Mutations in an antibody Fv modelled against a Leptospira anti-sigma factor antagonist

The target was an anti-sigma factor antagonist from Leptospira, or possibly one domain of it (residues unprefixed): MKIIVNESDLTYEGLSDFHRKITELIDKTEIDLLLDFHKISMTLDSSTIGELMKFHSLMKAKHLTLRLINVNKLTRTVFRLNKLDSILAFEDSIPS

The starting Fv (heavy chain H: and light chain L:, each numbered sequentially) was: VH: QVQLVQSGPEVKKPGASVKVSCKASGYTFTDYSISWVRQAPGQGLEWLGWINASSGNTNYAQKFQGRVTMTTDTSTSTASMELRSLRSDDTAVYYCARSFLLLTPSLGFFFFEPFDPWGQGTLVTVSS VL: DIQMTQSPVSLSASVGDRVTITCRASQSILSNLNWYQQKPGRAPKLLIYYVSALHTGGPSRFSGRGSETEFSLTISSLQPEDFATYYCQQTSSLPITFGQGTKLEIK

Modelled complex:
């Protein structure tokens, strides 16, 4: 199941709705969830990283994987420096 | 199955110290943290602090700073909490609970998972 | 420190009733809100985490909602085994803090 992330989802005003939207999808899903960041050009902030960690924990509890695709180079570098890439699953694009 | 088993009840006099142990099984002990929480009779839950099982790093609630020491022994998968200079209002059931804390060194970011599971509790009674 | 205030402090209800318990944070905790159930003489047990996620094996009659500073736990049809004390917990910042608890008694 693939969800495209919009910049409006990651604003202070949007983050609560994003949490609710994604956690509802996680509750219902029987397959891995892919979050697609191709529209996100800026580095993710700590509030967004916190939400990704919650989504990861919820997916792991169901023996499923949260997968992050099209994450920009700066964000991947920040994640690597903070060892988040050993917890969160980063992928390039999915072959069609 | 994930399990935390605590040491037995303790009776102490004011001014003494108590050490409560918490033995973990069913998971990789060093991947998690242990939090300590107490509950006075008929009262709510009070967090004392936590310890990272691999690094030994701690964070204590300000109220207990200077009176509490938390340690781990990774060879036995055991966490311990020592409370010193006991007073009668330290009478409580003391719980250990598995928690997870992620720190990001350059961001100062904290991520906690909820406490699951909890130990069975250890009654500590402080009376003269 | 973030203060967590629960209401009501205690509540009596009948089997089959719909019950709602509320929890207020003194500042925004985003979605960092968990609920625990504690039966007399027992350790607390994780019930709901991150506002609304039911812990594995928990009864579906339990649900949570809220965000930022206002949260609630609802039991849709109260069962005899649901009499307990319920605690909310924030994990947004240190020190970790709990609500004062809500004691639910079955009539």
């Amino acid at each position: 199941m693939k969800i495209i992330v919009n910049e409006s989802d990651l604003t202070y005003e949007g983050l609560s709705d994003f949490h609710r939207k994604i956690t509802e999808l996680i509750d219902k899903t029987e397959i891995d969830l892919l979050l697609d960041f191709h529209k996100i050009s800026m580095t993710l902030d700590s509030s967004t990283i916190g939400e990704l960690m919650k989504f990861h924990s919820l997916m792991k509890a169901k023996h499923l994987t949260l997968r992050l695709i099209n994450v920009n180079k700066l964000t991947r570098t920040v994640f690597r420096l903070n060892k988040l890439d050993s917890i969160l699953a980063f992928e390039d694009s999915i072959p069609s | 199955q994930v399990q935390l088993v605590q040491s037995g009840p303790e009776v102490k006099k004011p001014g003494a110290s108590v050490k409560v142990s918490c033995k973990a099984s069913g998971y990789t002990f060093t991947d998690y943290s242990i939090s300590w929480v107490r509950q006075a009779p008929g009262q709510g839950l009070e967090w004392l602090g936590w310890i990272n099982a691999s690094s030994g790093n701690t964070n204590y609630a300000q109220k207990f700073q200077g009176r509490v020491t938390m340690t781990t022994d990774t060879s036995t998968s055991t966490a311990s909490m020592e409370l010193r200079s006991l007073r009668s209002d330290d009478t409580a059931v003391y719980y250990c609970a598995r928690s997870f804390l992620l720190l990001t060194p350059s961001l100062g970011f904290f991520f906690f998972e909820p406490f699951d599971p909890w130990g069975q509790g250890t009654l500590v009674t402080v009376s003269s | 420190d973030i203060q967590m205030t629960q209401s009501p402090v205690s509540l009596s209800a009948s089997v089959g009733d719909r019950v709602t318990i509320t929890c207020r944070a003194s500042q925004s905790i985003l979605s960092n809100l968990n609920w625990y159930q504690q039966k007399p003489g027992r350790a607390p047990k994780l019930l709901i985490y991150y506002v609304s996620a039911l812990h594995t094996g928990g009864p579906s009659r339990f649900s949570g909602r809220g965000s930022e500073t206002e949260f609630s736990l609802t039991i849709s049809s109260l069962q005899p085994e649901d009499f307990a004390t319920y605690y909310c917990q924030q994990t947004s910042s240190l020190p970790i803090t709990f609500g004062q608890g809500t004691k639910l008694e079955i009539k």

All structures and effects described here were predicted by modelling, and none was checked by experiment.

The first mutant had arginine in place of L:Leu30 and glutamine in place of L:Asn32, both in CDR-L1, and glutamate in place of L:Tyr50 in CDR-L2. It came out far behind the starting Fv in the prediction. L:Leu30 had only grazed Ser47, but L:Asn32 had hydrogen-bonded to Lys54, and L:Tyr50 had lain against Lys54 and Leu58, its backbone bonded to His19. The mutant could not be placed reliably, so the starting Fv remained the template, the design to which further mutations were added.

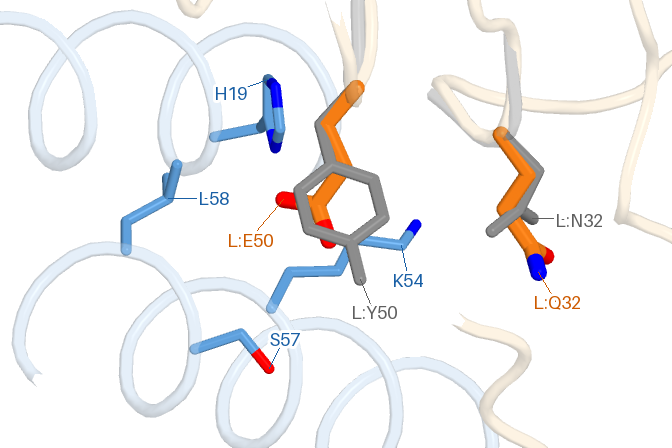
Glutamate in place of L:Tyr50 and glutamine in place of L:Asn32, overlaid on the template's pose near His19, Lys54, Ser57 and Leu58, with old side chains gray, new ones orange and target residues blue. Throughout, dashed lines are the polar contacts of just the one model drawn; the discussion ignores those that don't recur across predictions.

With tryptophan in place of L:Tyr50, computed binding went up. Tryptophan kept the backbone bond to His19 and the packing against Lys54 and Leu58, and also reached Ser57. Its larger ring probably covered this helical surface, including the nonpolar stem of the lysine, more fully. This mutant became the template.

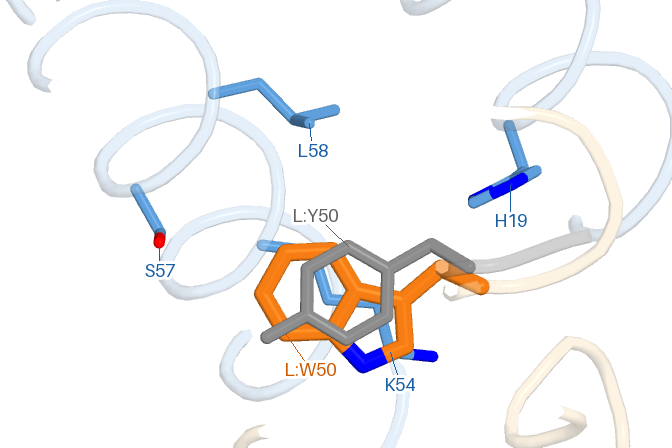
Tryptophan in place of L:Tyr50, with His19, Lys54, Ser57 and Leu58.

Arginine in place of L:Leu30, this time alone, was predicted to be highly advantageous. Whereas leucine had scarcely met the target, arginine rested against Tyr12, and H:Leu102 in CDR-H3 gained contact with Met53. A long, positively charged side chain can pair well with an aromatic ring, which may explain the gain. The arginine was carried forward, and the first mutant's loss now seemed more likely to have come from its other mutations.

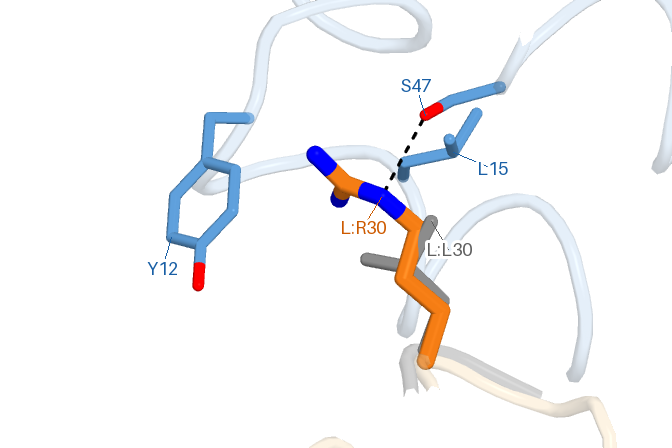
Arginine in place of L:Leu30, with Tyr12, Leu15 and Ser47.

The next mutant combined asparagine in place of H:Leu102, lysine in place of L:Arg30 and leucine in place of L:Ala53 in CDR-L2. It was predicted to bind much more weakly. In the template, H:Leu102 had packed against Met53 and Ile87, L:Arg30 against Tyr12, and L:Ala53 had just brushed Leu58. No dependable complex emerged. A polar amide among nonpolar neighbours and the loss of arginine's flat guanidinium group were both plausible causes.

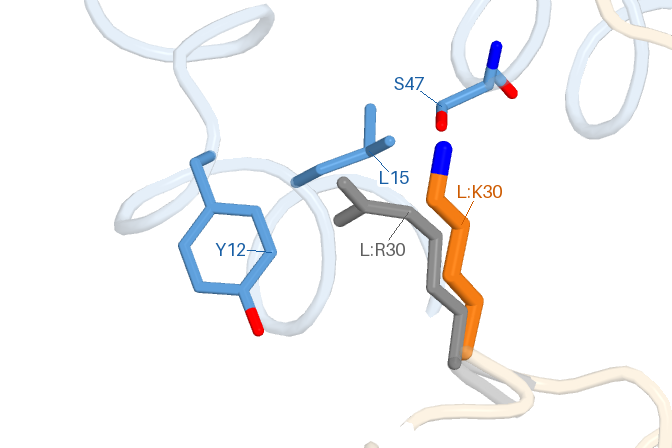
Lysine in place of L:Arg30, overlaid on the template's pose, with Tyr12, Leu15 and Ser47.

Leucine in place of L:Ser52, in CDR-L2, was predicted to be tolerated, with little change either way. Serine had only skimmed Thr23, while leucine lay against Arg20, Thr23 and Glu24; elsewhere, H:Leu102 lost Met53. Covering this polar patch with a hydrocarbon side chain apparently brought no net benefit, and the template was kept.

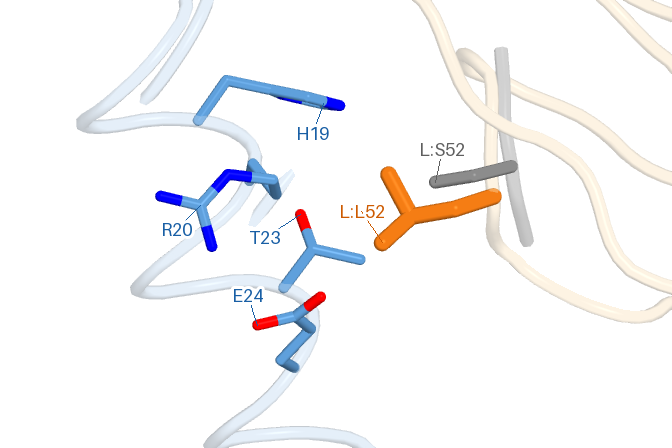
Leucine in place of L:Ser52, with His19, Arg20, Thr23 and Glu24.

Computed binding went down sharply with glycine in place of H:Ser106 in CDR-H3, tyrosine in place of L:Trp50 and serine in place of L:Pro95 in CDR-L3. Glycine lost the serine's hydrogen bond to Asn82 and may have loosened the loop. Tyrosine touched the same residues as tryptophan, though with a smaller ring, and L:95 made no consistent contact in either form. The loss could not be assigned to one mutation.

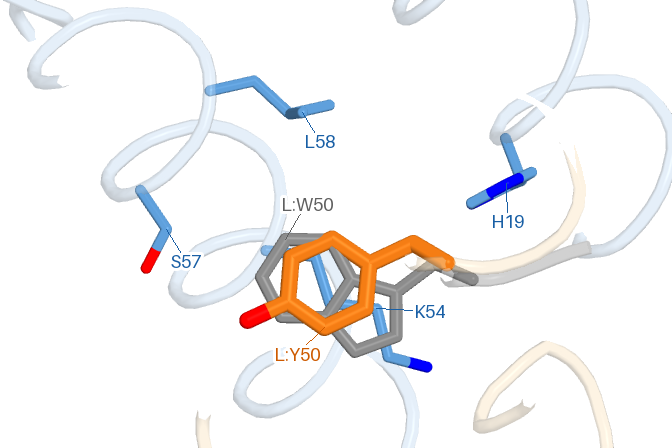
Tyrosine in place of L:Trp50, with His19, Lys54, Ser57 and Leu58.

Another mutant carried serine in place of H:Phe109 and tyrosine in place of H:Phe111, both in CDR-H3, with asparagine in place of L:Ser31 in CDR-L1. These were together predicted to be severely damaging. H:Phe109 had covered Ser46, Ile49 and Gly50, and H:Phe111 had covered Met53 and Lys54. L:Ser31 had sat against His19 while hydrogen-bonding to Glu51 and Lys54. The mutant's position on the target was uncertain, so losing a ring at H:109 or disturbing the bonds at L:31 remained only possible explanations.

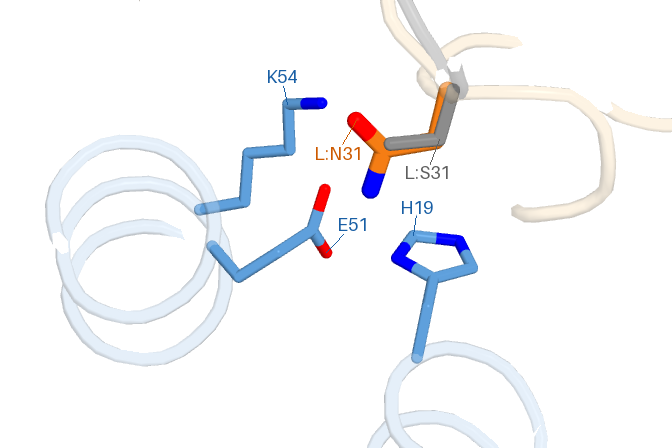
Asparagine in place of L:Ser31, overlaid on the template's pose, with His19, Glu51 and Lys54.

Arginine in place of H:Leu107, in CDR-H3, came out far behind in the prediction. Leucine had nestled against Val78 and Asn82, whereas arginine left both and made only marginal contact with Ser46. The site seemed to suit a compact nonpolar side chain better than a long, charged one that is costly to bury.

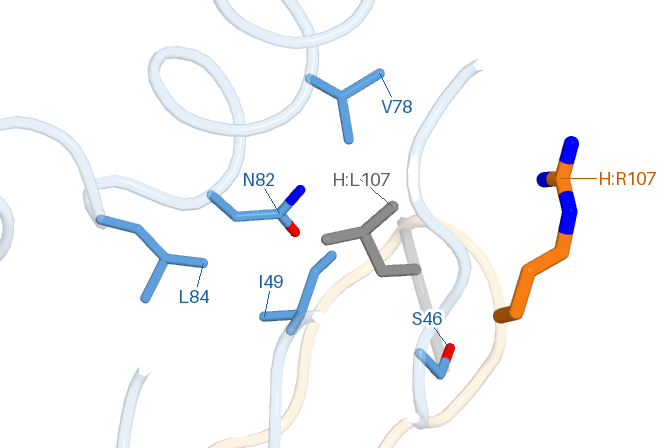
Arginine in place of H:Leu107, with Ser46, Ile49, Val78, Asn82 and Leu84.

Phenylalanine in place of H:Leu102, tyrosine in place of L:Trp50 and alanine in place of L:Val51 in CDR-L2 gave a mutant predicted to bind far more weakly. Phenylalanine retained Met53 and Ile87 and added Lys83 and Leu84. Tyrosine kept tryptophan's partners, and L:51 had no steady contact before or after. The contacts did not explain the decline, although tyrosine at L:50 had already been less favorable than tryptophan in a direct comparison.

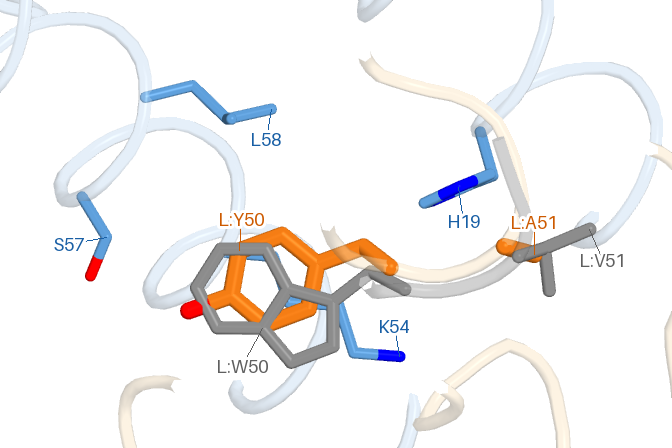
Tyrosine in place of L:Trp50 and alanine in place of L:Val51, with His19, Lys54, Ser57 and Leu58.

With tyrosine in place of L:Arg30, computed binding fell steeply. The new ring still packed against Tyr12, but H:Leu102 lost Met53 and H:Glu113, in CDR-H3, lost its hydrogen bond to Ser57. Touching Tyr12 was evidently not enough; arginine's charge or flexibility may have helped to seat the whole Fv.

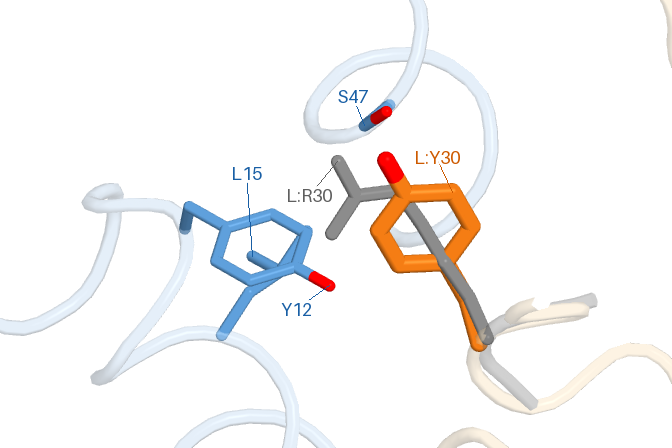
Tyrosine in place of L:Arg30, with Tyr12, Leu15 and Ser47.

Isoleucine in place of H:Thr104, in CDR-H3, came out about level in the prediction. Both beta-branched side chains packed against Asn82 and Leu84, although H:Leu102 again lost Met53. The threonine made no hydrogen bond to the target in this template, so its hydroxyl was presumably dispensable. The mutation was not adopted.

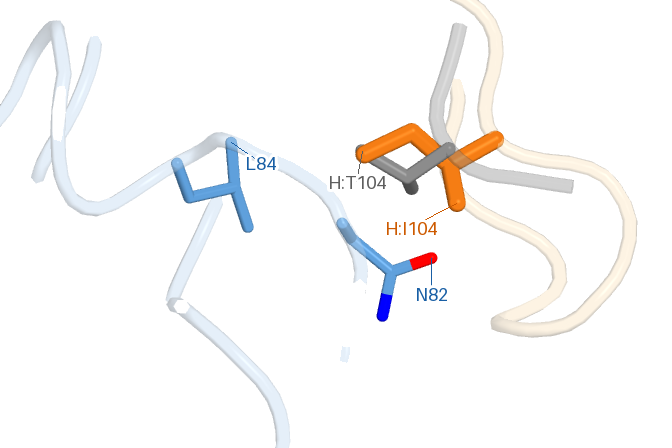
Isoleucine in place of H:Thr104, with Asn82 and Leu84.

The following mutant had tyrosine in place of H:Phe111, glutamine in place of H:Phe112, also in CDR-H3, and threonine in place of L:Ser31. It was predicted to bind much more tightly. Threonine preserved the bonds to Glu51 and Lys54, added one to His19, and packed against Ser16 as well as His19. H:Tyr111 stayed on Met53 and Lys54, and H:112 had no stable contact in either form. Elsewhere in CDR-H3, H:Thr104 gained a hydrogen bond to Asn82, H:Leu107 took over Ser46 and Ile49 from H:Phe109, and H:Glu113 lost its bond to Ser57. No mutation could be credited individually, and all three entered the template.

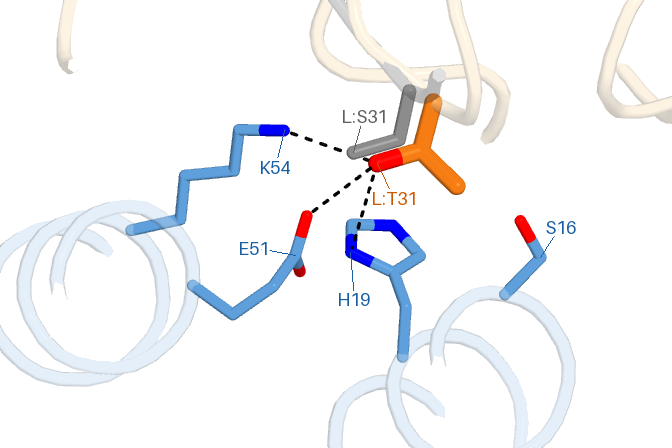
Threonine in place of L:Ser31, with Ser16, His19, Glu51 and Lys54.

Histidine in place of L:Thr31 was predicted to be highly damaging. It still lay against Ser16 and His19 but lost the hydrogen bonds to His19, Glu51 and Lys54, suggesting that a bulky ring could not stand in for a small hydroxyl. H:Thr104 also lost its bond to Asn82, and H:Phe109 replaced H:Leu107 on Ser46 and Ile49.

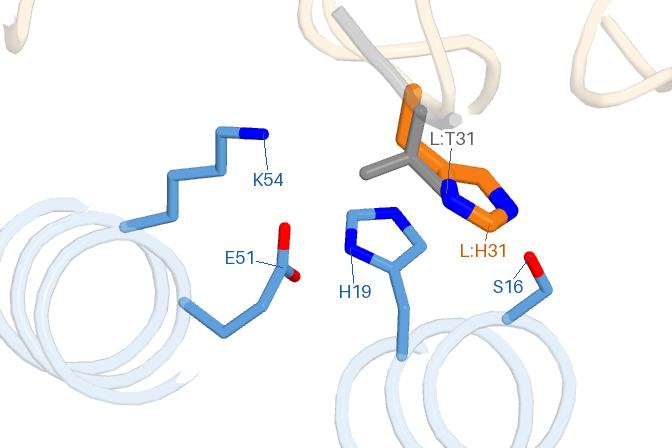
Histidine in place of L:Thr31, with Ser16, His19, Glu51 and Lys54.

Valine in place of H:Thr104 came out behind in the prediction. Similar in shape but lacking the hydroxyl, it touched Asn82 without hydrogen-bonding to it. H:Leu102 lost Met53, and H:Leu107 again yielded Ser46 and Ile49 to H:Phe109. Set beside the tolerated isoleucine, this suggested that the hydroxyl mattered once the loop was positioned to use it.

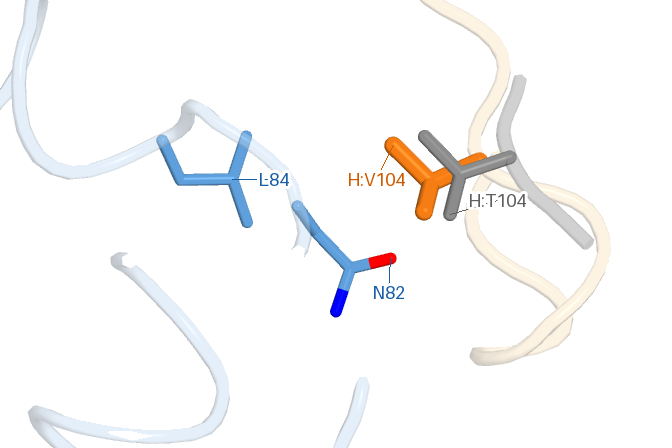
Valine in place of H:Thr104, with Asn82 and Leu84.

Serine in place of H:Glu113, valine in place of L:Arg30 and glutamine in place of L:Trp50 lowered computed binding greatly. H:Glu113 had been only lightly in contact with Ser57. L:Arg30, however, had packed against Tyr12 and by now also bonded to Ser47, while L:Trp50 had spanned Lys54, Ser57 and Leu58. No credible binding arrangement was found, probably because two previously beneficial side chains were removed together.

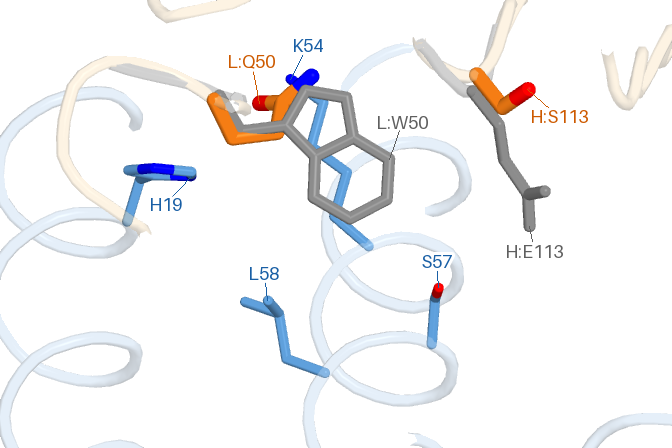
Glutamine in place of L:Trp50 and serine in place of H:Glu113, overlaid on the template's pose, with His19, Lys54, Ser57 and Leu58.

The best design overall carried L:Arg30, L:Thr31, L:Trp50, H:Tyr111 and H:Gln112. Its interface was modelled with confidence, and it was predicted to bind far more tightly than the starting Fv. Its sequence was: VH: QVQLVQSGPEVKKPGASVKVSCKASGYTFTDYSISWVRQAPGQGLEWLGWINASSGNTNYAQKFQGRVTMTTDTSTSTASMELRSLRSDDTAVYYCARSFLLLTPSLGFFYQEPFDPWGQGTLVTVSS VL: DIQMTQSPVSLSASVGDRVTITCRASQSIRTNLNWYQQKPGRAPKLLIYWVSALHTGGPSRFSGRGSETEFSLTISSLQPEDFATYYCQQTSSLPITFGQGTKLEIK

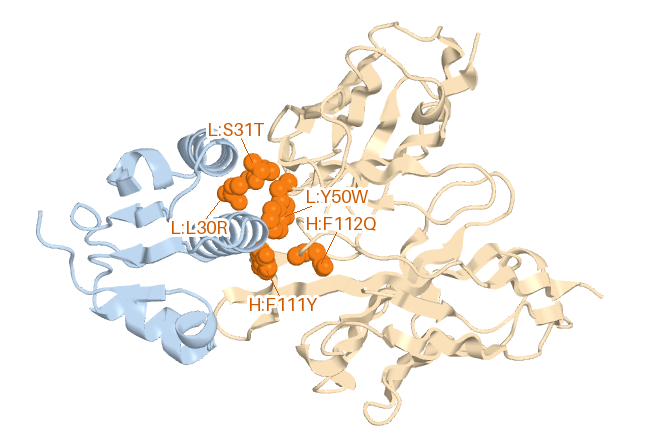
The whole final complex, with the target pale blue, the binder pale orange and side chains that differ from the start as orange spheres.

On this largely helical site, the predictions favored arginine at L:30 for Tyr12 and Ser47, a small hydroxyl side chain at L:31 for His19, Glu51 and Lys54, and tryptophan at L:50 over Lys54, Ser57 and Leu58. In CDR-H3 they favored leucine at H:107 and a hydroxyl at H:104 able to bond to Asn82. Other supporting contacts, not tested singly, came from H:Ser106 bonding to Asn82, L:Asn32 to Lys54 and framework L:Glu68 to Ser16. Nonpolar or aromatic side chains completed the interface: H:Leu102 and H:Tyr111 on Met53, H:Phe110 on Ser46, Ile49 and Leu84, and framework L:Tyr49 on Leu58. The predictions argued against arginine at H:107, histidine at L:31, leucine or tyrosine at L:30 and a smaller ring at L:50, and did not reward extra nonpolar bulk at L:52.